Substitutions in a minibinder against a Frankiaceae PPM-type phosphatase domain

A leucine in a long, partly hydrophobic loop was the most distinctive residue of the site, approached by both the amino terminus of the binder and its fourth helix. It belonged to the target, a PPM-type phosphatase domain-containing protein from Frankiaceae. All structures and outcomes described here were computed predictions, and none was measured in a laboratory.

Target sequence: MGAYWRLHAVTPGVSGDWVDVFALDDGRLAICVGDAAGHGSRAAAFAGRVRAMLRRRLLAGKEPDAAVSATVDEVAGLGDLGEMFATAFVAVADPATGRVVYVNAGHPPAVHLTRSADPASLPLGPTGPILSDLFAGTSIWTSRSLRMAPGDRLVVYTDGLSEARDAAGEQFGTDRIGAAGGGEPSDTPPDQLIDRIFARVTAHTHAAARDDRTVAVLTRRPEPSAATVPTP

Starting sequence of the 86-residue minibinder: MSKEEREELPDVLLLPLDAIRDGDVEELAKVIAGGNLGFNSEEQIRLFVRQLMKIEGVDKDMSEEEIEKEIDEIIKEIEEELKRRR

The two are predicted to dock like this:
């Protein structure tokens, strides 16, 4: 398993978007992609807190649904900052089997790119509501699973890409993100896929970005270890 | 919840909260059946509706039996809305 990402912040160094990738003690790879509501330093601070809370719970051995639920319970104790909310895609991948267990907390649908030409048949849409203290004390998030074959890719992105509009007001959309992965998902460098997605969104809008834009790509390939995270 | 907190919520939460507050079961069913919330089970929907009732305080004078009956009626309306969408 390998993970690659790009985060383009509208204000350099200040983002409500986050990506966190780390190895678990059992050799599985965790990946979290999120988008805190709002702008500026308050959104960035909330994103940092949620990132750390999710990381601690996954490192402690919680599955994605329990990790999200426990994170929401902790967020409820943060006072004014805890009234903020975020979307998140939280996943744990087993490199030996290709099994990916995930929770989608109100996040844009992730795209599973296979050797099949029909990636739209496997959108990984929400499995529970946004990450909000309104749902503290509940178990409303559900883990789902999929299996990645060797050469498969999982594309996780933030709404700054899918909601980007052209001159006629049409959003870029999840289908165009899937189409940018078109053809074979194997062997194409993940950085080229990320470049293509960003280039197509830029061509679609012809305008300056209004929101942070983040793409993360999880790949299944024969690698010695998924514990080492590539530096962008 | 405060008026100020409500005004900062996204429509995906505000619309179902308004429907619960107003007792508009048909509107609630349309919002949930629309799929924007991504629920995949009746159990998730029941938890969501129950939490909305608690947030709006509409359950404060209800017994557990009355709450479950109200949720059952909402689930039935959601099921009918899903049939209309097929």
């Amino acid at each position: 398993m390998g993970a690659y990402w790009r985060l383009h912040a509208v204000t350099p160094g200040v983002s409500g978007d986050w990506v966190d990738v780390f190895a678990l003690d059992d050799g599985r790879l965790a990946i979290c992609v999120g988008d805190a509501a709002g702008h500026g330093s308050r959104a960035a601070a909330f994103a940092g807190r949620v990132r750390a809370m999710l990381r601690r719970r996954l490192l402690a051995g919680k599955e994605p649904d329990a990790a999200v639920s426990a994170t929401v319970d902790e967020v409820a104790g943060l006072g004014d900052l805890g009234e903020m909310f975020a979307t998140a895609f939280v996943a744990v991948a087993d490199p030996a089997t290709g099994r990916v267990v995930y929770v989608n907390a109100g996040h844009p649908p992730a795209v599973h790119l296979t050797r099949s030409a029909d990636p739209a048949s496997l959108p990984l849409g929400p499995t529970g509501p946004i990450l909000s203290d309104l749902f503290a004390g509940t178990s409303i998030w559900t883990s789902r699973s999929l299996r990645m074959a060797p050469g498969d890719r999982l594309v996780v992105y933030t709404d700054g890409l899918s909601e980007a509009r052209d001159a006629a007001g049409e959003q870029f959309g999840t289908d165009r993100i899937g189409a940018a992965g078109g053809g074979e998902p194997s062997d194409t460098p993940p950085d080229q896929l990320i470049d293509r997605i960003f280039a197509r969104v830029t061509a679609h809008t012809h305008a300056a970005a209004r929101d942070d834009r983040t793409v993360a790509v999880l790949t299944r390939r024969p690698e010695p270890s998924a514990a080492t995270v590539p530096t962008p | 919840m405060s008026k100020e907190e409500r005004e900062e919520l996204p429509d995906v939460l505000l619309l179902p909260l308004d429907a619960i507050r107003d007792g508009d079961v048909e509107e609630l069913a349309k919002v949930i059946a629309g799929g924007n919330l991504g629920f995949n089970s009746e159990e998730q929907i029941r938890l969501f509706v129950r939490q909305l009732m608690k947030i709006e305080g509409v359950d404060k004078d209800m017994s557990e039996e009355e709450i479950e009956k109200e949720i059952d009626e909402i689930i039935k309306e959601i099921e009918e809305e899903l049939k209309r969408r097929r």

That leucine, target L134, lay against binder M1, L9 and I55. Binder P10 and L13 together covered target F85, I130 and F135, while binder F39, L47 and F48 gathered around target I140. Binder Q44 and Q51 formed hydrogen bonds to the backbone of the loop. Each trial altered the best design so far, called the incumbent.

1. The first trial combined E5K, Q44Y and F48K. Binder E5 had lain near target E83, Q44 had hydrogen-bonded to target T142 and the backbone of T127 and I140, and F48 had rested on target F135 and I140. The variant was predicted to bind far worse and could not be placed reliably on the target. Lost hydrogen bonds and a charge in a nonpolar patch were plausible causes, though their effects could not be separated.

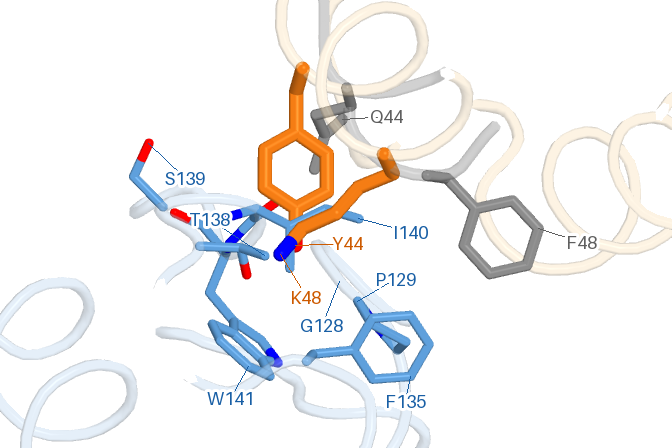
Q44Y and F48K are overlaid on the incumbent's pose near target F135 and I140, with old side chains in gray, new ones in orange and target residues in blue. In every panel, a dashed line is a polar contact in that particular model; the text follows the consensus of the predictions, so the two can differ.

2. L9K, L47F and F48I changed binder residues that had touched, respectively, target L134, I140, and both F135 and I140. Computed binding went down sharply, and no dependable arrangement of the complex emerged. Lysine may have suited the target leucine poorly, or the reshaped hydrophobic pair may no longer have fitted around I140.

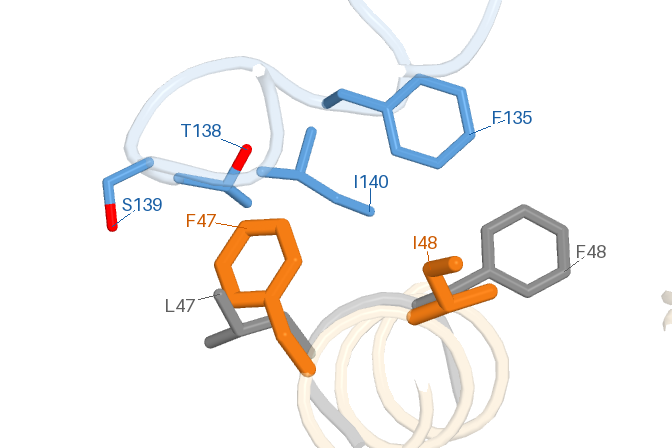
F48I and L47F are superimposed on the incumbent's pose beside target F135, T138, S139 and I140.

3. Q51E replaced a glutamine in binder helix 4 that had hydrogen-bonded to the backbone of target L134 and leaned on F135 and T138. This single substitution brought a large predicted loss, leaving the binder's position uncertain. Glutamate has nearly the shape of glutamine but is charged and cannot donate a hydrogen bond, so it was probably a poor partner for a backbone carbonyl.

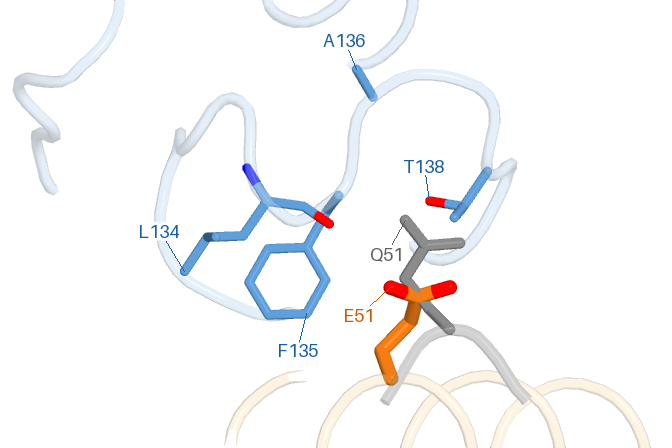
Q51E is shown with target L134, F135, A136 and T138.

4. E5Y, L37K and L47Y were made together. Binder E5 had neighbored target E83, the loop residue L37 had grazed target P126 and G128, and L47 had met target I140. The combination was computed to be strongly unfavorable. With no trustworthy model of the complex, crowding by either tyrosine remained only a possibility.

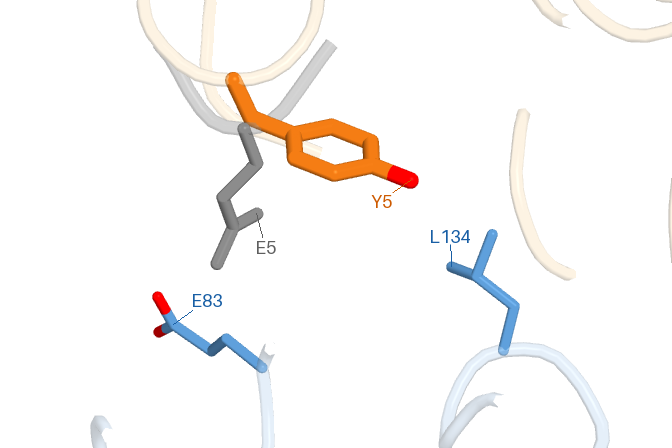
E5Y is laid onto the incumbent's pose next to target E83 and L134.

5. The next variant carried D18N, L37Q and L47D. Binder D18, in helix 2, had made no lasting contact, L37 had only brushed the target, and L47 had lain against target I140. A large loss was predicted, without a settled binding geometry. Aspartate beside an isoleucine was the likeliest chemical mismatch, although it was not tested alone.

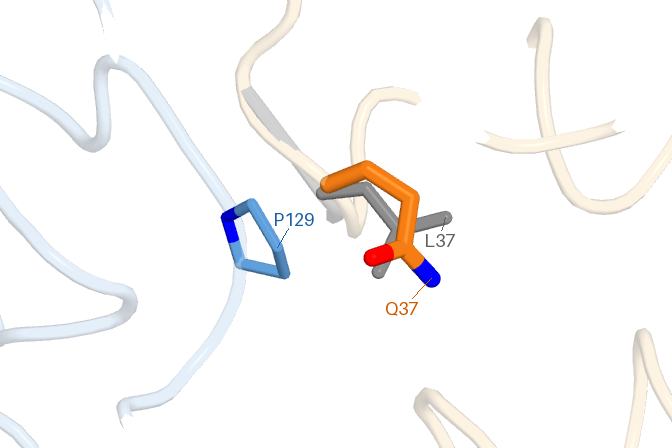
L37Q is overlaid on the incumbent's pose near target P129.

6. P10Y, Q51Y and I55Y put tyrosine in place of the binder's proline on target F85 and I130, its glutamine on the L134 backbone, and its isoleucine against L134. Computed binding fell steeply, and the docking became unreliable. The bulky rings may have exceeded the available room, and losing proline may have loosened the binder's loop.

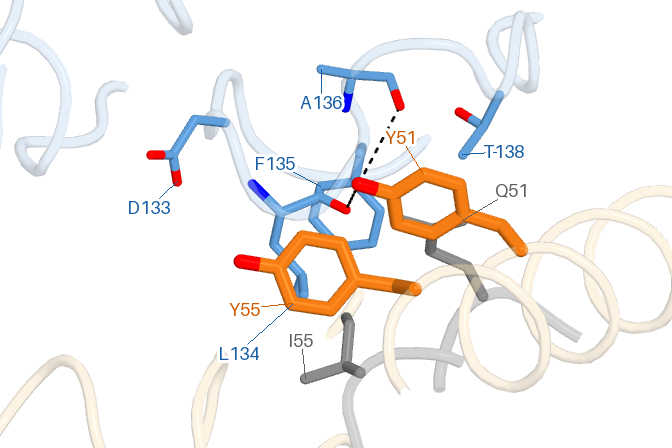
Q51Y and I55Y appear with target D133, L134, F135, A136 and T138.

7. P10E, Q44S and L47D altered the same proline, the binder glutamine bonded to target T127, I140 and T142, and the binder leucine beside I140. This design was predicted to bind much worse, and its contacts could not be assigned. Serine was probably too short to reproduce the hydrogen bonds, while both acids would have faced nonpolar surfaces.

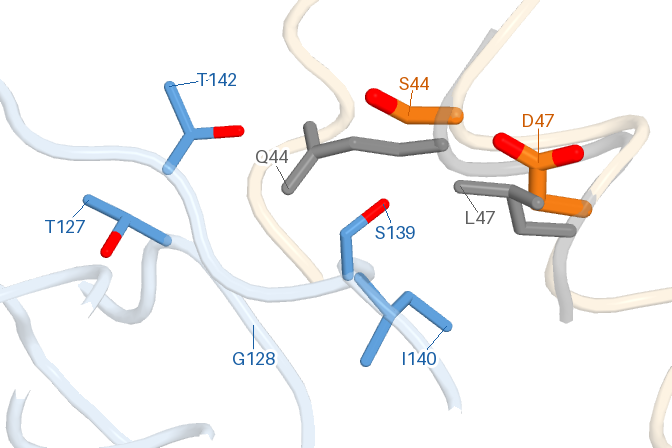
Q44S and L47D are superimposed on the incumbent's pose near target T127, I140 and T142.

8. E8W, L9W and Q51L came next. Binder E8 had skimmed target F85, L9 had rested on target L134, and Q51 had bonded to that leucine's backbone. The set was computed to be unfavorable, though less severely than the preceding ones, and the starting design remained the incumbent. No reliable complex was obtained, but leucine could not have kept the hydrogen bond, and the tryptophans may have been too large.

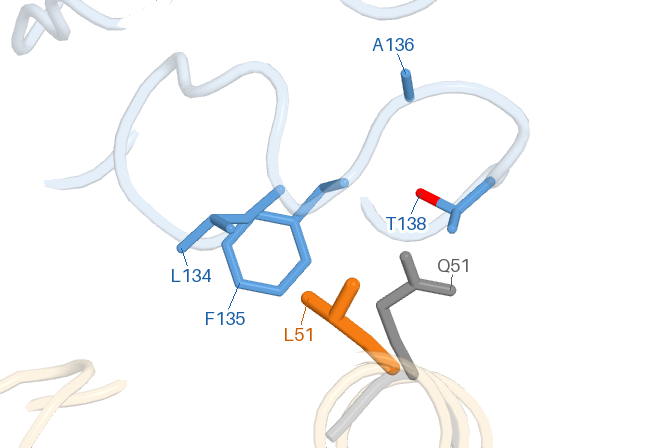
Q51L is laid onto the incumbent's pose beside target L134, F135, A136 and T138.

9. E5L alone replaced the glutamate in binder helix 1 that had lain near the like charge of target E83. Computed binding went up greatly, and the variant became the incumbent. The new leucine nestled against target E83 and F85, suggesting that repulsion had been exchanged for useful packing. Trials 1 and 4 had also removed this acid, but their accompanying substitutions may have masked any benefit.

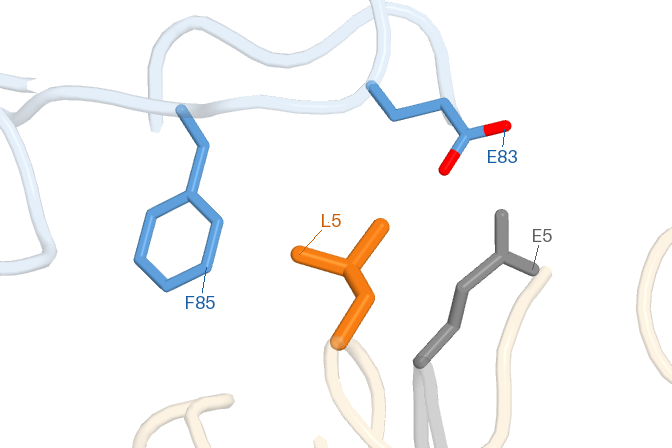
E5L is shown near target E83 and F85, with the old binder laid onto the new pose.

10. L5K, P16A and Q51R were applied to that design. Binder L5 had touched target E83 and F85, P16 had lacked a steady partner, and Q51 had engaged target F135 and the L134 backbone. The result was a predicted gain, and all three substitutions were carried forward. K5 formed a salt bridge with target D133, hydrogen-bonded to the E83 backbone and lay against L134. R51 bonded to the backbone of target L134 and A136 while resting on L134 and F135. A16 made no lasting contact, and binder L37 lost one with target P129. The new polar bonds probably outweighed that loss, although no single substitution could be credited.

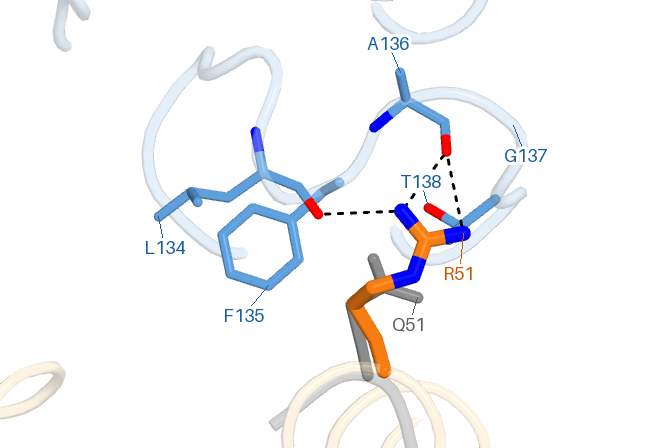
Q51R appears alongside target L134, F135, A136, G137 and T138.

11. K5R, P10M and G38R changed the binder lysine paired with target D133, the proline on target F85 and I130, and a binder loop glycine lightly touching target P126 and T127. The variant was predicted to bind far worse and had no well-defined placement. Proline and glycine both have unusual backbone preferences, so replacing them may have distorted the loops; the arginine at position 5 may also have contributed.

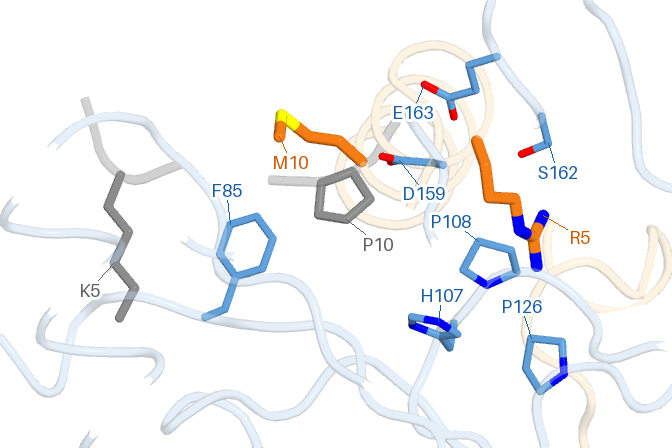
K5R and P10M are overlaid on the incumbent's pose, with target residues including F85, H107, P108 and P126.

12. G38V tested only that binder glycine, at the fringe of target P126 and T127. It was computed to be highly unfavorable, and the complex again became uncertain. Together with trial 11, this suggested that the position lacked room for a larger side chain or needed a backbone conformation most accessible to glycine.

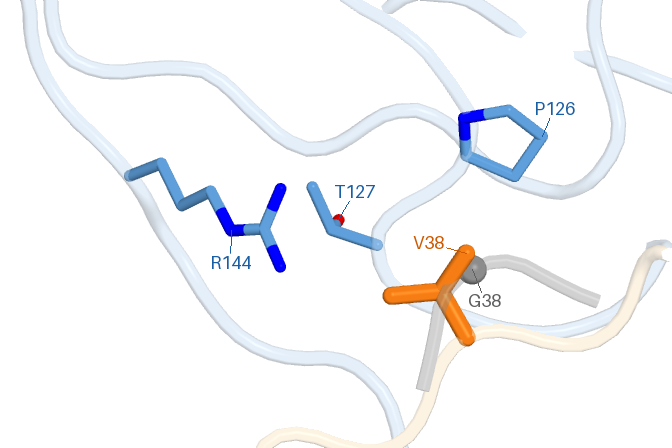
G38V is shown with target P126, T127 and R144.

13. K5R, E8F and R51Y were introduced together. Binder K5 had engaged target E83, D133 and L134, E8 had grazed target F85, and R51 had bonded to the backbone of target L134 and A136. Computed binding dropped substantially. R5 kept the salt bridge and backbone bond, and F8 still scarcely reached F85. Y51 lay against target L134, F135 and T138 and bonded to A136, but no longer to L134. Loss of that hydrogen bond was a plausible, unproven cause.

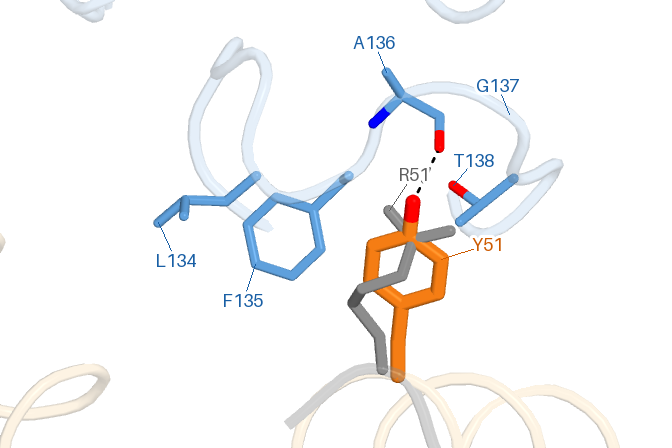
R51Y is drawn with the target loop from L134 to T138.

14. L15K, E27K and I78L lay in binder helices 2, 3 and 5, where none of the original residues had steadily touched the target. The variant was predicted to bind better and became the incumbent with all three substitutions. The new residues made no steady contacts either, so the contacts did not explain the result. An indirect effect on the binder's fold or overall charge was possible.

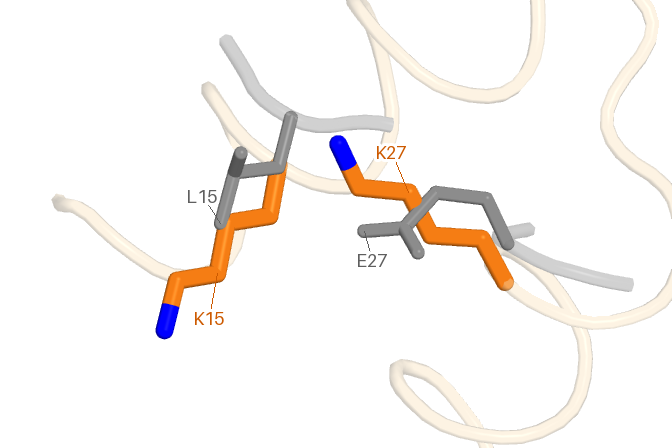
L15K and E27K are shown with no target residue near enough to be drawn.

15. L9M, F48W and I55V exchanged hydrophobic residues for others of their class. Binder L9 had touched target F85 and L134, F48 had covered target F135 and I140, and I55 had met target L134. A large predicted loss followed. Each replacement kept its partners, but contacts shifted elsewhere. Binder E8 gained target A37 and a bond to the target G38 backbone, and binder L47 gained target T138. Meanwhile, binder M1 left target L134, L13 left target F135, and Q44 lost its bond to the target T127 backbone. The altered shapes may have nudged the binder out of register.

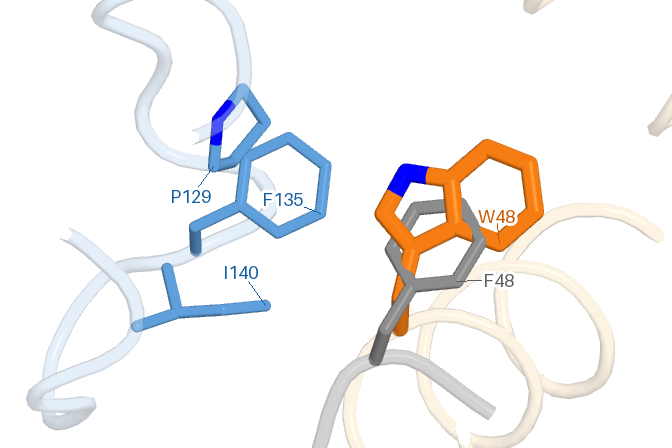
F48W appears beside target P129, F135 and I140.

16. E8W replaced a glutamate in binder helix 1 that by then rested on target F85. Computed binding went down heavily. The tryptophan touched target A37, G38 and F85, while binder Q44 lost its contact with target T142. Accommodating the large ring may have disturbed another part of the interface, although the contacts explained the size of the loss poorly.

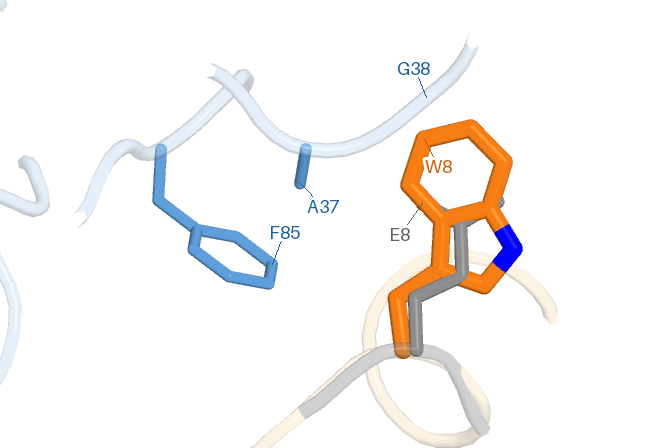
E8W is shown with target A37, G38 and F85.

The best design overall came from trial 14. It differed from the start by E5K, L15K, P16A, E27K, Q51R and I78L, and was predicted to bind far better, with a confidently modelled interface.

Final sequence: MSKEKREELPDVLLKALDAIRDGDVEKLAKVIAGGNLGFNSEEQIRLFVRRLMKIEGVDKDMSEEEIEKEIDEIIKELEEELKRRR

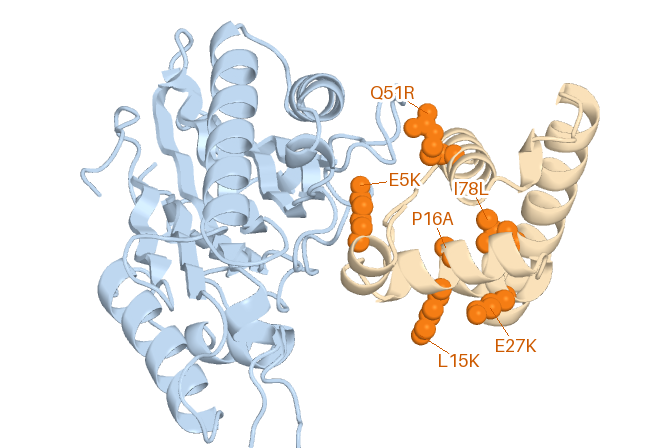
The whole final complex is shown with the target in pale blue, the binder in pale orange and the side chains that differ from the start as orange spheres.

The predictions favored a closely fitted hydrophobic surface edged by hydrogen bonds to the target backbone. Binder M1, L9, P10, L13 and I55 covered the patch formed by target F85, I130, L134 and F135, while binder F39, L47 and F48 surrounded target I140. The preferred polar anchors were glutamine at binder position 44 and a flexible donor at 51, arginine in the best design, able to reach the L134 backbone. At position 5, beside target E83 and D133, leucine was favored over glutamate, and lysine served in the best combination. The predictions argued against acids at positions 5 and 51, valine in place of binder G38, and tryptophan at position 8. Less directly, because those substitutions came in groups, they also discouraged charging or reshaping the hydrophobic residues at positions 9, 10, 47, 48 and 55.